Client: How can a nanobody grip a surface where greasy side chains lie among charged ones, and covering the former risks stripping water from the latter? My target is a methyltransferase domain-containing protein from Vibrio.

Target sequence: MHLVDRLKIYLFHKERIRRWNGTNHKVQGWSSHEEQQVRFETFARNMKFKGKRVLDLGCGLGELYDYLSENQRPGFYLGFDQHWSFLHQARKRIGSSQCRFKFADISRATLPEMDIIVASGSLNYQTKNPDYLNEMIMRMFSACKEATIFNLLNIEAFPDQQVLQAYNKLEVLQFCQTATPNVTLIDDYSDADFTLVLRK

Starting nanobody: QVQLQESGGGLVQPGGSLRLSCAASGFTVSDYMLSWVRQAPGEGREWVSSIFGDGGDTYYADSVKGRFTIARDNVKNTLYLLMDSLKSDDTAVYYCARLRLSRGRAISSWGQGTQVTVSS

Predicted complex (target, then binder):
């Protein structure tokens, strides 16, 4: 991954953490916290996590683990993130032997074989690699034993920015269908966001 | 203009081996992710293997892992699929593809396919 792309990803993650900690629920529309919760709910209603080995790419502060622990506690959770400060905070806050965090560049790291591989809010970076999303999808699908599930920004409702890349949901669906016929598109929870599930 | 041409298919007994070739023109094979995809009669497409342009990492579907090897020859601008320990379930038309998803737009280039038949 190019240095400029790494800087853009770093700034996006830093801003997400700032927004999360400072969210004002009286602001018009959904907060970044509410958006994250809807994404996690969408994962939870479309995937069985209980007792599974889960890899979370771009795990941030480990918020997906918190969400799943209430109703669908994984048997093992491994979070990858390239921001040491996020991982430090996550490790300090989450004291579970079933939950581990590792410093990694998710675009280059060797992905361990897991039952389920997830990416929430971590695949929308503008990069110099023209195949970035394709490669990430294939890496996740290859390393999962059961399924991979991830969300993306919808280009029709979230125009391109300096840091973020949005995608056309039907074109991403078409690409995923070249990898497997077992693809589900979920787009009923947000105008700005959609979710793909690829199953083995 | 991007063109992909597969060759090397044929009839083979179970346990046999084949090497498929995909001659590429209009682009450099080392610059892009390239894939093998197969389609058995009456079934949908099934991804087989990919090789990444950046770093040349390789990935395989579980159904072929350990038996198939994807490779490229940058001098000949050619992609290969080396198939060992073939099974009847490997019977399909095999396609070479350059599959891209750039700026929210899917761009795909496909070869015409080569038939592999594994008969007992």
């Amino acid at each position: 991954m190019h240095l400029v792309d790494r800087l853009k990803i770093y700034l996006f993650h830093k801003e997400r953490i700032r927004r999360w900690n400072g969210t004002n629920h009286k602001v018009q529309g959904w907060s970044s916290h509410e958006e994250q919760q809807v994404r996690f709910e969408t994962f939870a209603r479309n995937m069985k996590f209980k007792g599974k080995r889960v890899l979370d790419l771009g795990c941030g502060l480990g918020e997906l683990y918190d969400y799943l622990s209430e109703n669908q506690r994984p048997g093992f959770y491994l979070g990858f993130d390239q921001h040491w400060s996020f991982l430090h905070q996550a490790r300090k806050r989450i004291g579970s032997s079933q939950c581990r965090f590792k410093f990694a560049d998710i675009s280059r790291a060797t992905l361990p074989e897991m039952d389920i591989i997830v990416a929430s809010g971590s695949l929308n970076y503008q990069t110099k690699n023209p195949d970035y999303l394709n490669e990430m999808i294939m890496r996740m699908f290859s390393a999962c034993k059961e399924a991979t599930i991830f969300n993306l920004l919808n280009i029709e409702a979230f125009p391109d920015q300096q840091v973020l890349q949005a995608y056309n949901k039907l074109e991403v669906l078409q690409f995923c269908q070249t990898a497997t016929p077992n693809v589900t598109l979920i787009d009923d929870y947000s105008d700005a966001d959609f979710t793909l599930v690829l199953r083995k | 203009q991007v063109q992909l041409q597969e060759s090397g298919g044929g009839l083979v007994q179970p346990g046999g081996s084949l090497r498929l070739s995909c001659a590429a023109s209009g682009f450099t094979v080392s610059d892009y992710m390239l894939s093998w995809v197969r389609q058995a009669p009456g079934e949908g497409r099934e991804w087989v293997s990919s090789i990444f342009g950046d770093g040349g990492d390789t990935y395989y579907a579980d159904s072929v892992k350990g038996r198939f090897t994807i490779a490229r020859d940058n001098v000949k601008n050619t992609l290969y699929l080396l198939m060992d320990s073939l099974k009847s379930d490997d019977t399909a038309v095999y396609y070479c593809a350059r599959l891209r998803l750039s700026r929210g737009r899917a761009i795909s280039s496909w070869g015409q396919g080569t038939q592999v038949t594994v008969s007992s």

Consultant: Every structure and outcome here is computed, so the verdicts reflect predicted interfaces rather than measured affinities. Numbering runs sequentially along each chain, without an antibody scheme. Each mutant is made from and compared with the reference, meaning the best design so far.

Client: What does L99V/R103Y do?

Consultant: It scores below the starting design. In the binder's CDR3, Leu99 lies against target Phe175 and Thr178, while Arg103 grazes target Ile155 and Gln165. The mutant has no reliable placement, so its contacts are unknown. Valine may be too short, but either substitution could be responsible.

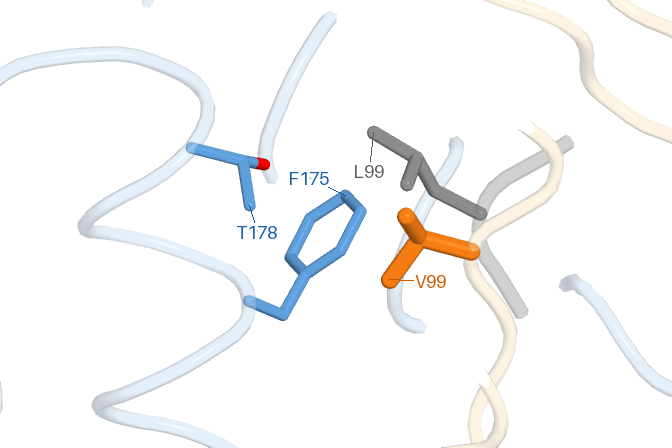
L99V near target Phe175 and Thr178, with the old side chain gray, the new one orange and target residues blue. The close-ups each come from a single predicted structure, whose polar contacts are dashed; the text counts only contacts that most of the models share.

Client: And A106K, also in CDR3?

Consultant: That is predicted to be damaging. Binder Ala106 touches target Glu171 and hydrogen-bonds to it through the backbone. Lysine might seem a natural partner for glutamate, yet no dependable complex emerges. Perhaps its charge is poorly accommodated here.

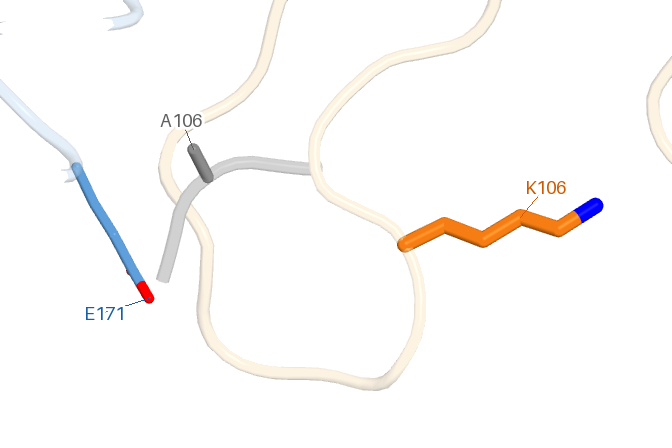
A106K laid onto the earlier design's pose, beside target Glu171.

Client: How does Y32D/R103Y fare?

Consultant: It scores below the reference. Tyr32 in CDR1 only brushes target Asp131, and binder Arg103 is similarly peripheral. The new aspartate might repel Asp131, but with two substitutions and an uncertain placement, the contacts don't settle the cause.

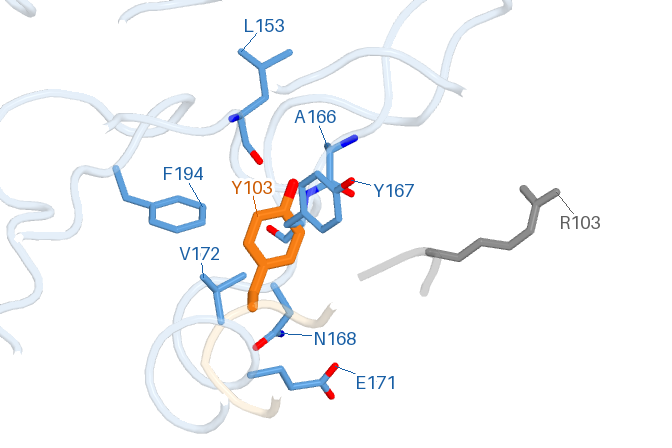
R103Y laid onto the earlier pose, with target residues including Tyr167, Asn168 and Glu171.

Client: What about Y59S/R105L?

Consultant: The pair is predicted to be damaging. Tyr59 in CDR2 rests against target Arg139 and Ser142, and the backbone of Arg105 in CDR3 hydrogen-bonds to target Glu171. The new contacts are unresolved. Serine probably cannot replace the ring's broad surface, though the leucine may contribute too.

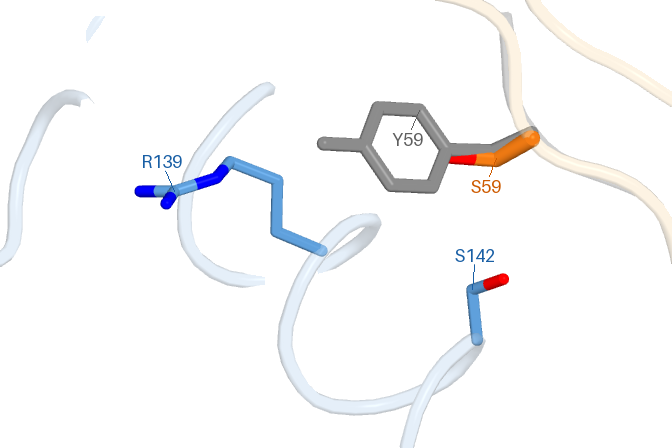
Y59S laid onto the earlier pose, beside target Arg139 and Ser142.

Client: What happens with F52H?

Consultant: This mutant scores below the reference. Phe52 in CDR2 covers target Glu135, Met138 and Arg139, whereas histidine yields no trustworthy arrangement. A smaller, more polar ring presumably makes a poorer partner for methionine and the carbon stems of its charged neighbors.

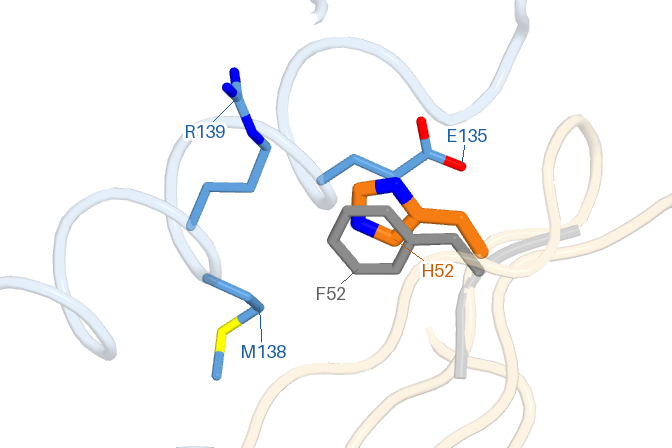
F52H with target Glu135, Met138 and Arg139.

Client: And L99H/R103W?

Consultant: It is predicted to be damaging. Besides its nonpolar contacts, binder Leu99 makes a backbone hydrogen bond to target Asn134. Whether that survives is unclear, as the mutant cannot be placed with confidence. Histidine may suit target Phe175 poorly, or tryptophan may be awkward in place of the binder's lightly engaged Arg103.

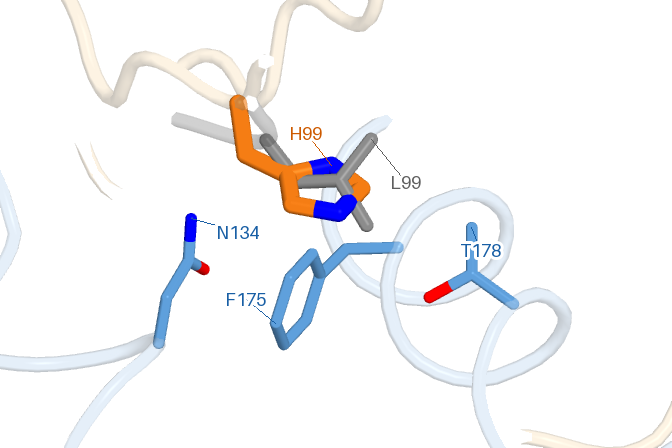
L99H with target Asn134, Phe175 and Thr178.

Client: How about S50G/R100K?

Consultant: Together they score below the reference. Ser50 in CDR2 has no lasting target contact, and Arg100 in CDR3 skims target Pro130, Asp131 and Asn134. Lysine keeps the charge, yet the mutant's position is uncertain, and these faint contacts explain little.

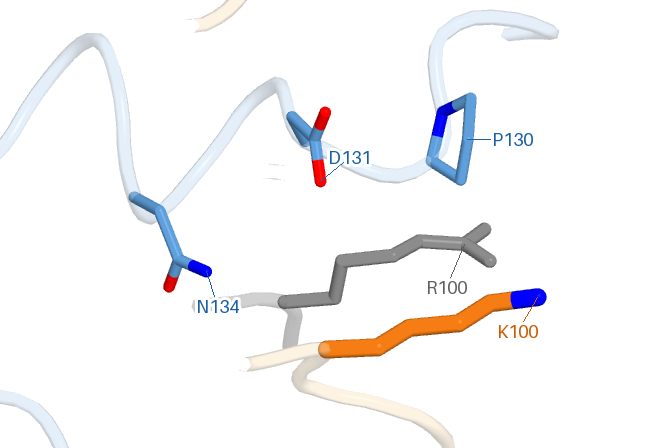
R100K with target Pro130, Asp131 and Asn134.

Client: And S50G alone?

Consultant: It too is predicted to be damaging, so R100K isn't needed for a loss. Again no reliable complex appears, and there is no lost serine contact to blame. Glycine might loosen the strand supporting CDR2.

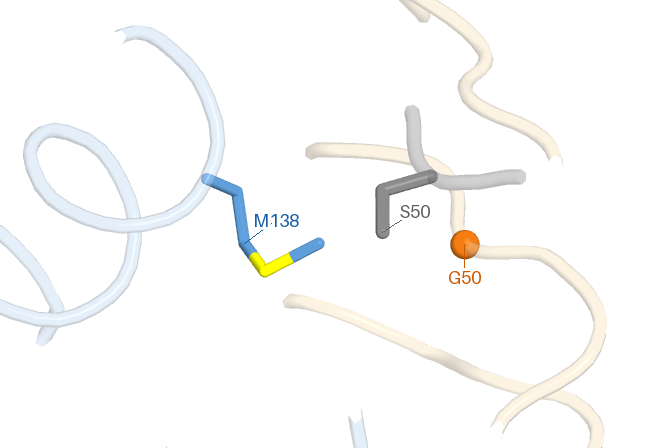
S50G with target Met138.

Client: What comes of M33H/R100W?

Consultant: It scores below the reference. Met33 in CDR1 nestles among target Asp131, Asn134, Glu135, Met138 and Phe175, with a backbone hydrogen bond to Asp131. The mutant's contacts cannot be assigned. Histidine may fit less well than flexible methionine, while tryptophan at binder position 100 removes a positive charge near Asp131.

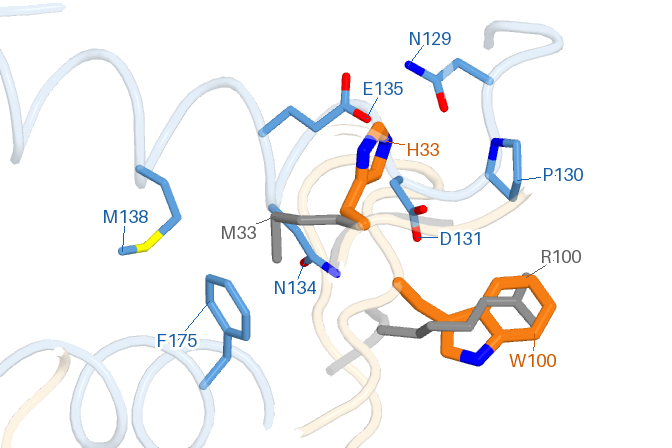
M33H/R100W laid onto the earlier pose, with target residues including Asp131, Met138 and Phe175.

Client: What about L99V/R105Y?

Consultant: That combination is predicted to be damaging. It shortens binder Leu99 beside target Phe175 and replaces binder Arg105, whose backbone bonds to target Glu171, leaving no convincing placement. Every Leu99 replacement has accompanied a loss, which suggests leucine matters, although none isolates it.

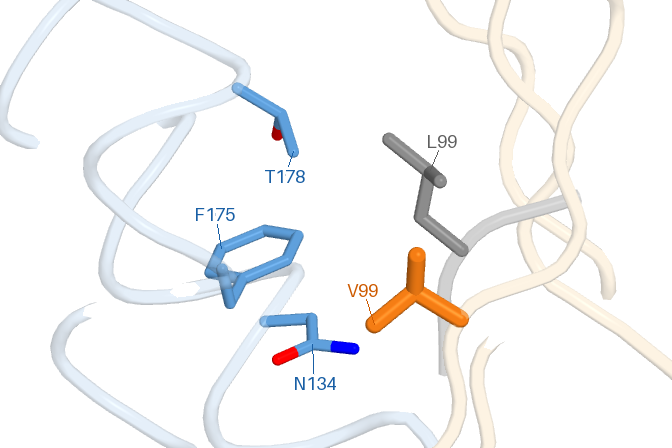
L99V with target Asn134, Phe175 and Thr178.

Client: And F52D/G104T?

Consultant: The mutant scores below the reference, and its orientation is unsettled. Aspartate removes the binder's ring from target Met138 and may repel target Glu135, consistent with F52H in suggesting a nonpolar preference. Threonine could also constrain CDR3, where Gly104 passes lightly over target Gln165 through Asn168 and Glu171.

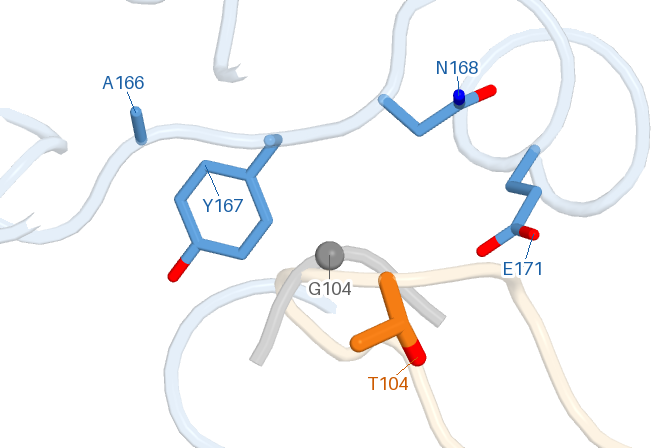
G104T laid onto the earlier pose, near target Ala166, Tyr167, Asn168 and Glu171.

Client: What does A106F do?

Consultant: It scores far above the starting design and becomes the reference. Binder Phe106 keeps alanine's contact and backbone hydrogen bond with target Glu171, and also reaches Gln174, Phe175 and Thr178 along that helix. The ring probably covers surface that a methyl group leaves exposed, outweighing the loss of binder Arg105's backbone bond to Glu171.

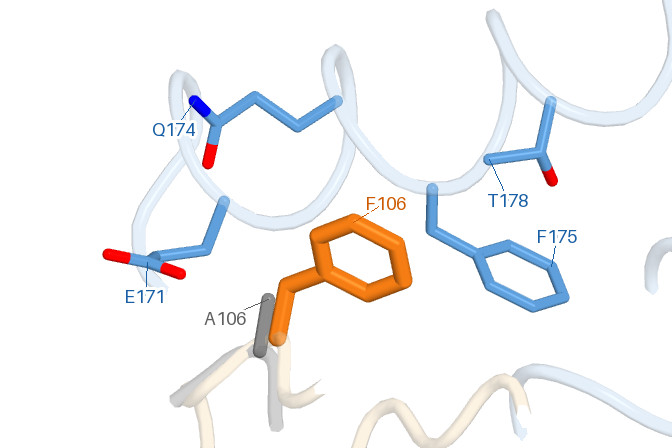
A106F with target Glu171, Gln174, Phe175 and Thr178.

Client: From there, what about F106R?

Consultant: It is predicted to be severely damaging. The ring's contacts along the target helix give way to an undetermined arrangement. Since lysine also loses here, length and positive charge seem poor substitutes for a nonpolar face beside target Phe175. The binder keeps Phe106.

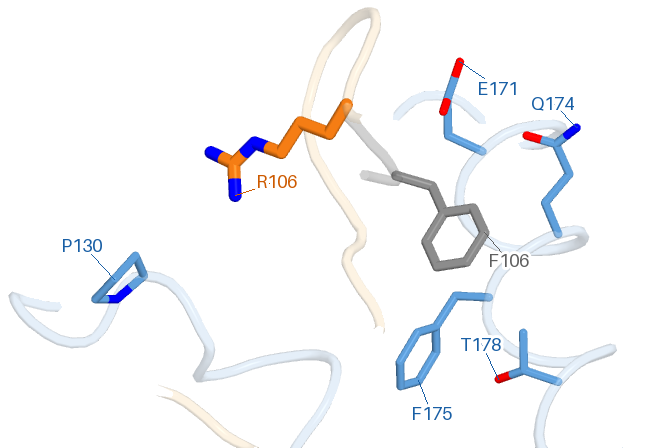
F106R laid onto the earlier pose, with target residues including Glu171, Gln174 and Phe175.

Client: How does S102T/G104R compare?

Consultant: This CDR3 pair is predicted to be advantageous and joins Phe106 in the reference. Binder Ser102 has no stable contact, whereas Thr102 just reaches target Tyr167. Binder Arg104 leans on target Ile155, replacing glycine's glancing contacts with Tyr167, Asn168 and Glu171. That added surface may help, but neither substitution can take sole credit.

Elsewhere, binder Phe52 trades target Arg139 for Asp131 and Asn134, binder Leu99 leaves target Phe175 and Thr178, and binder Asp57 approaches the like-charged target Glu135. The gain may therefore involve a broader reseating.

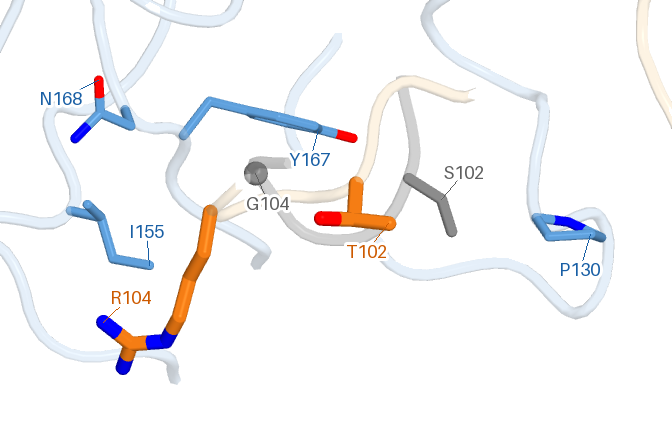
S102T/G104R with target Pro130, Ile155, Tyr167 and Asn168.

Client: And M33I/L101G?

Consultant: It scores far below the reference. Binder Ile33 touches target Asp131, Asn134 and Glu135, but lacks methionine's backbone bond to Asp131 and its reach to Met138 and Phe175. In CDR3, Leu101 sits against target Leu133, Glu171, Val172 and Phe175, whereas glycine merely grazes Pro130, Asp131 and Asn134.

Binder Phe52 shifts back to target Arg139, and binder Asp57 is no longer close to target Glu135. Lost hydrophobic contact probably dominates, though each substitution's share is unknown.

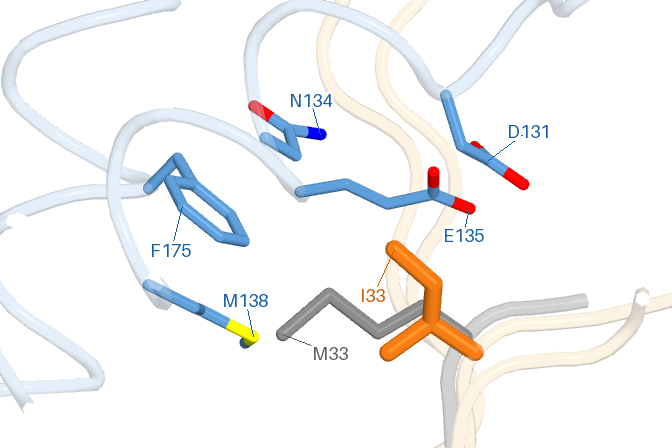
M33I with target Asp131, Asn134, Glu135, Met138 and Phe175.

Client: What about R100D?

Consultant: That is predicted to be strongly damaging. In the current reference, binder Arg100 rests on target Pro130 and forms a salt bridge with Asp131. Aspartate gives no credible complex, plausibly because it turns that attraction into repulsion.

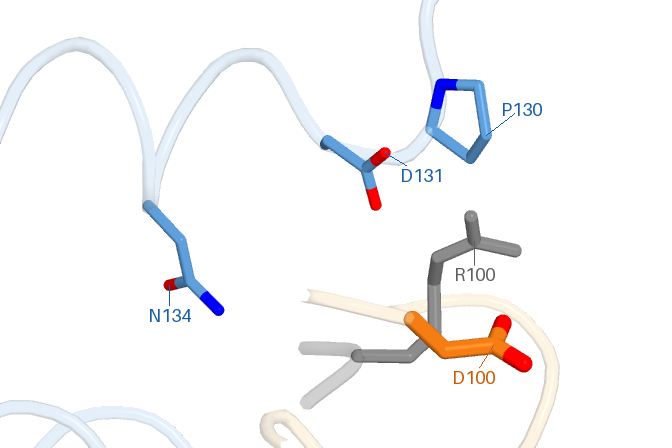
R100D with target Pro130, Asp131 and Asn134.

Client: Which design comes out best overall?

Consultant: The S102T/G104R/A106F mutant, which scores far above the start and has a confidently predicted interface.

Its sequence: QVQLQESGGGLVQPGGSLRLSCAASGFTVSDYMLSWVRQAPGEGREWVSSIFGDGGDTYYADSVKGRFTIARDNVKNTLYLLMDSLKSDDTAVYYCARLRLTRRRFISSWGQGTQVTVSS

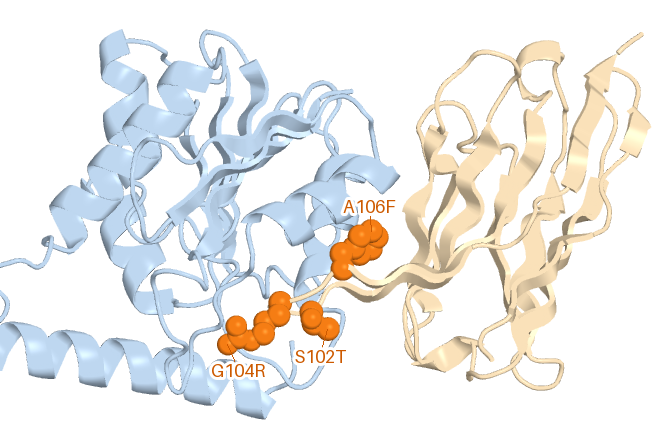
The whole final complex, with the target pale blue, the binder pale orange and side chains that differ from the start as orange spheres.

Client: So what does this target want from a binder?

Consultant: The predictions favor nonpolar cover for the helical surface around target Met138 and Phe175. Single substitutions best support phenylalanine at binder positions 106 and 52. The binder's Met33, Leu101, Tyr59 and Leu99 also look worth keeping, on evidence from pairs only. Its framework Trp47, never varied, meets target Met138, Phe141 and Ala179.

Around that core, they favor complementary charges, especially binder Arg100 against target Asp131. The final model also pairs binder Arg103 with target Asp160 and binder Asp62 with target Lys200. Binder Thr102 and Arg104 are favored together beside the target's loops.

The changes to avoid are shrinking the hydrophobic side chains or making them polar, reversing the charge at binder position 100, putting glycine at 50, and placing lysine or arginine at 106 merely because a target glutamate is nearby.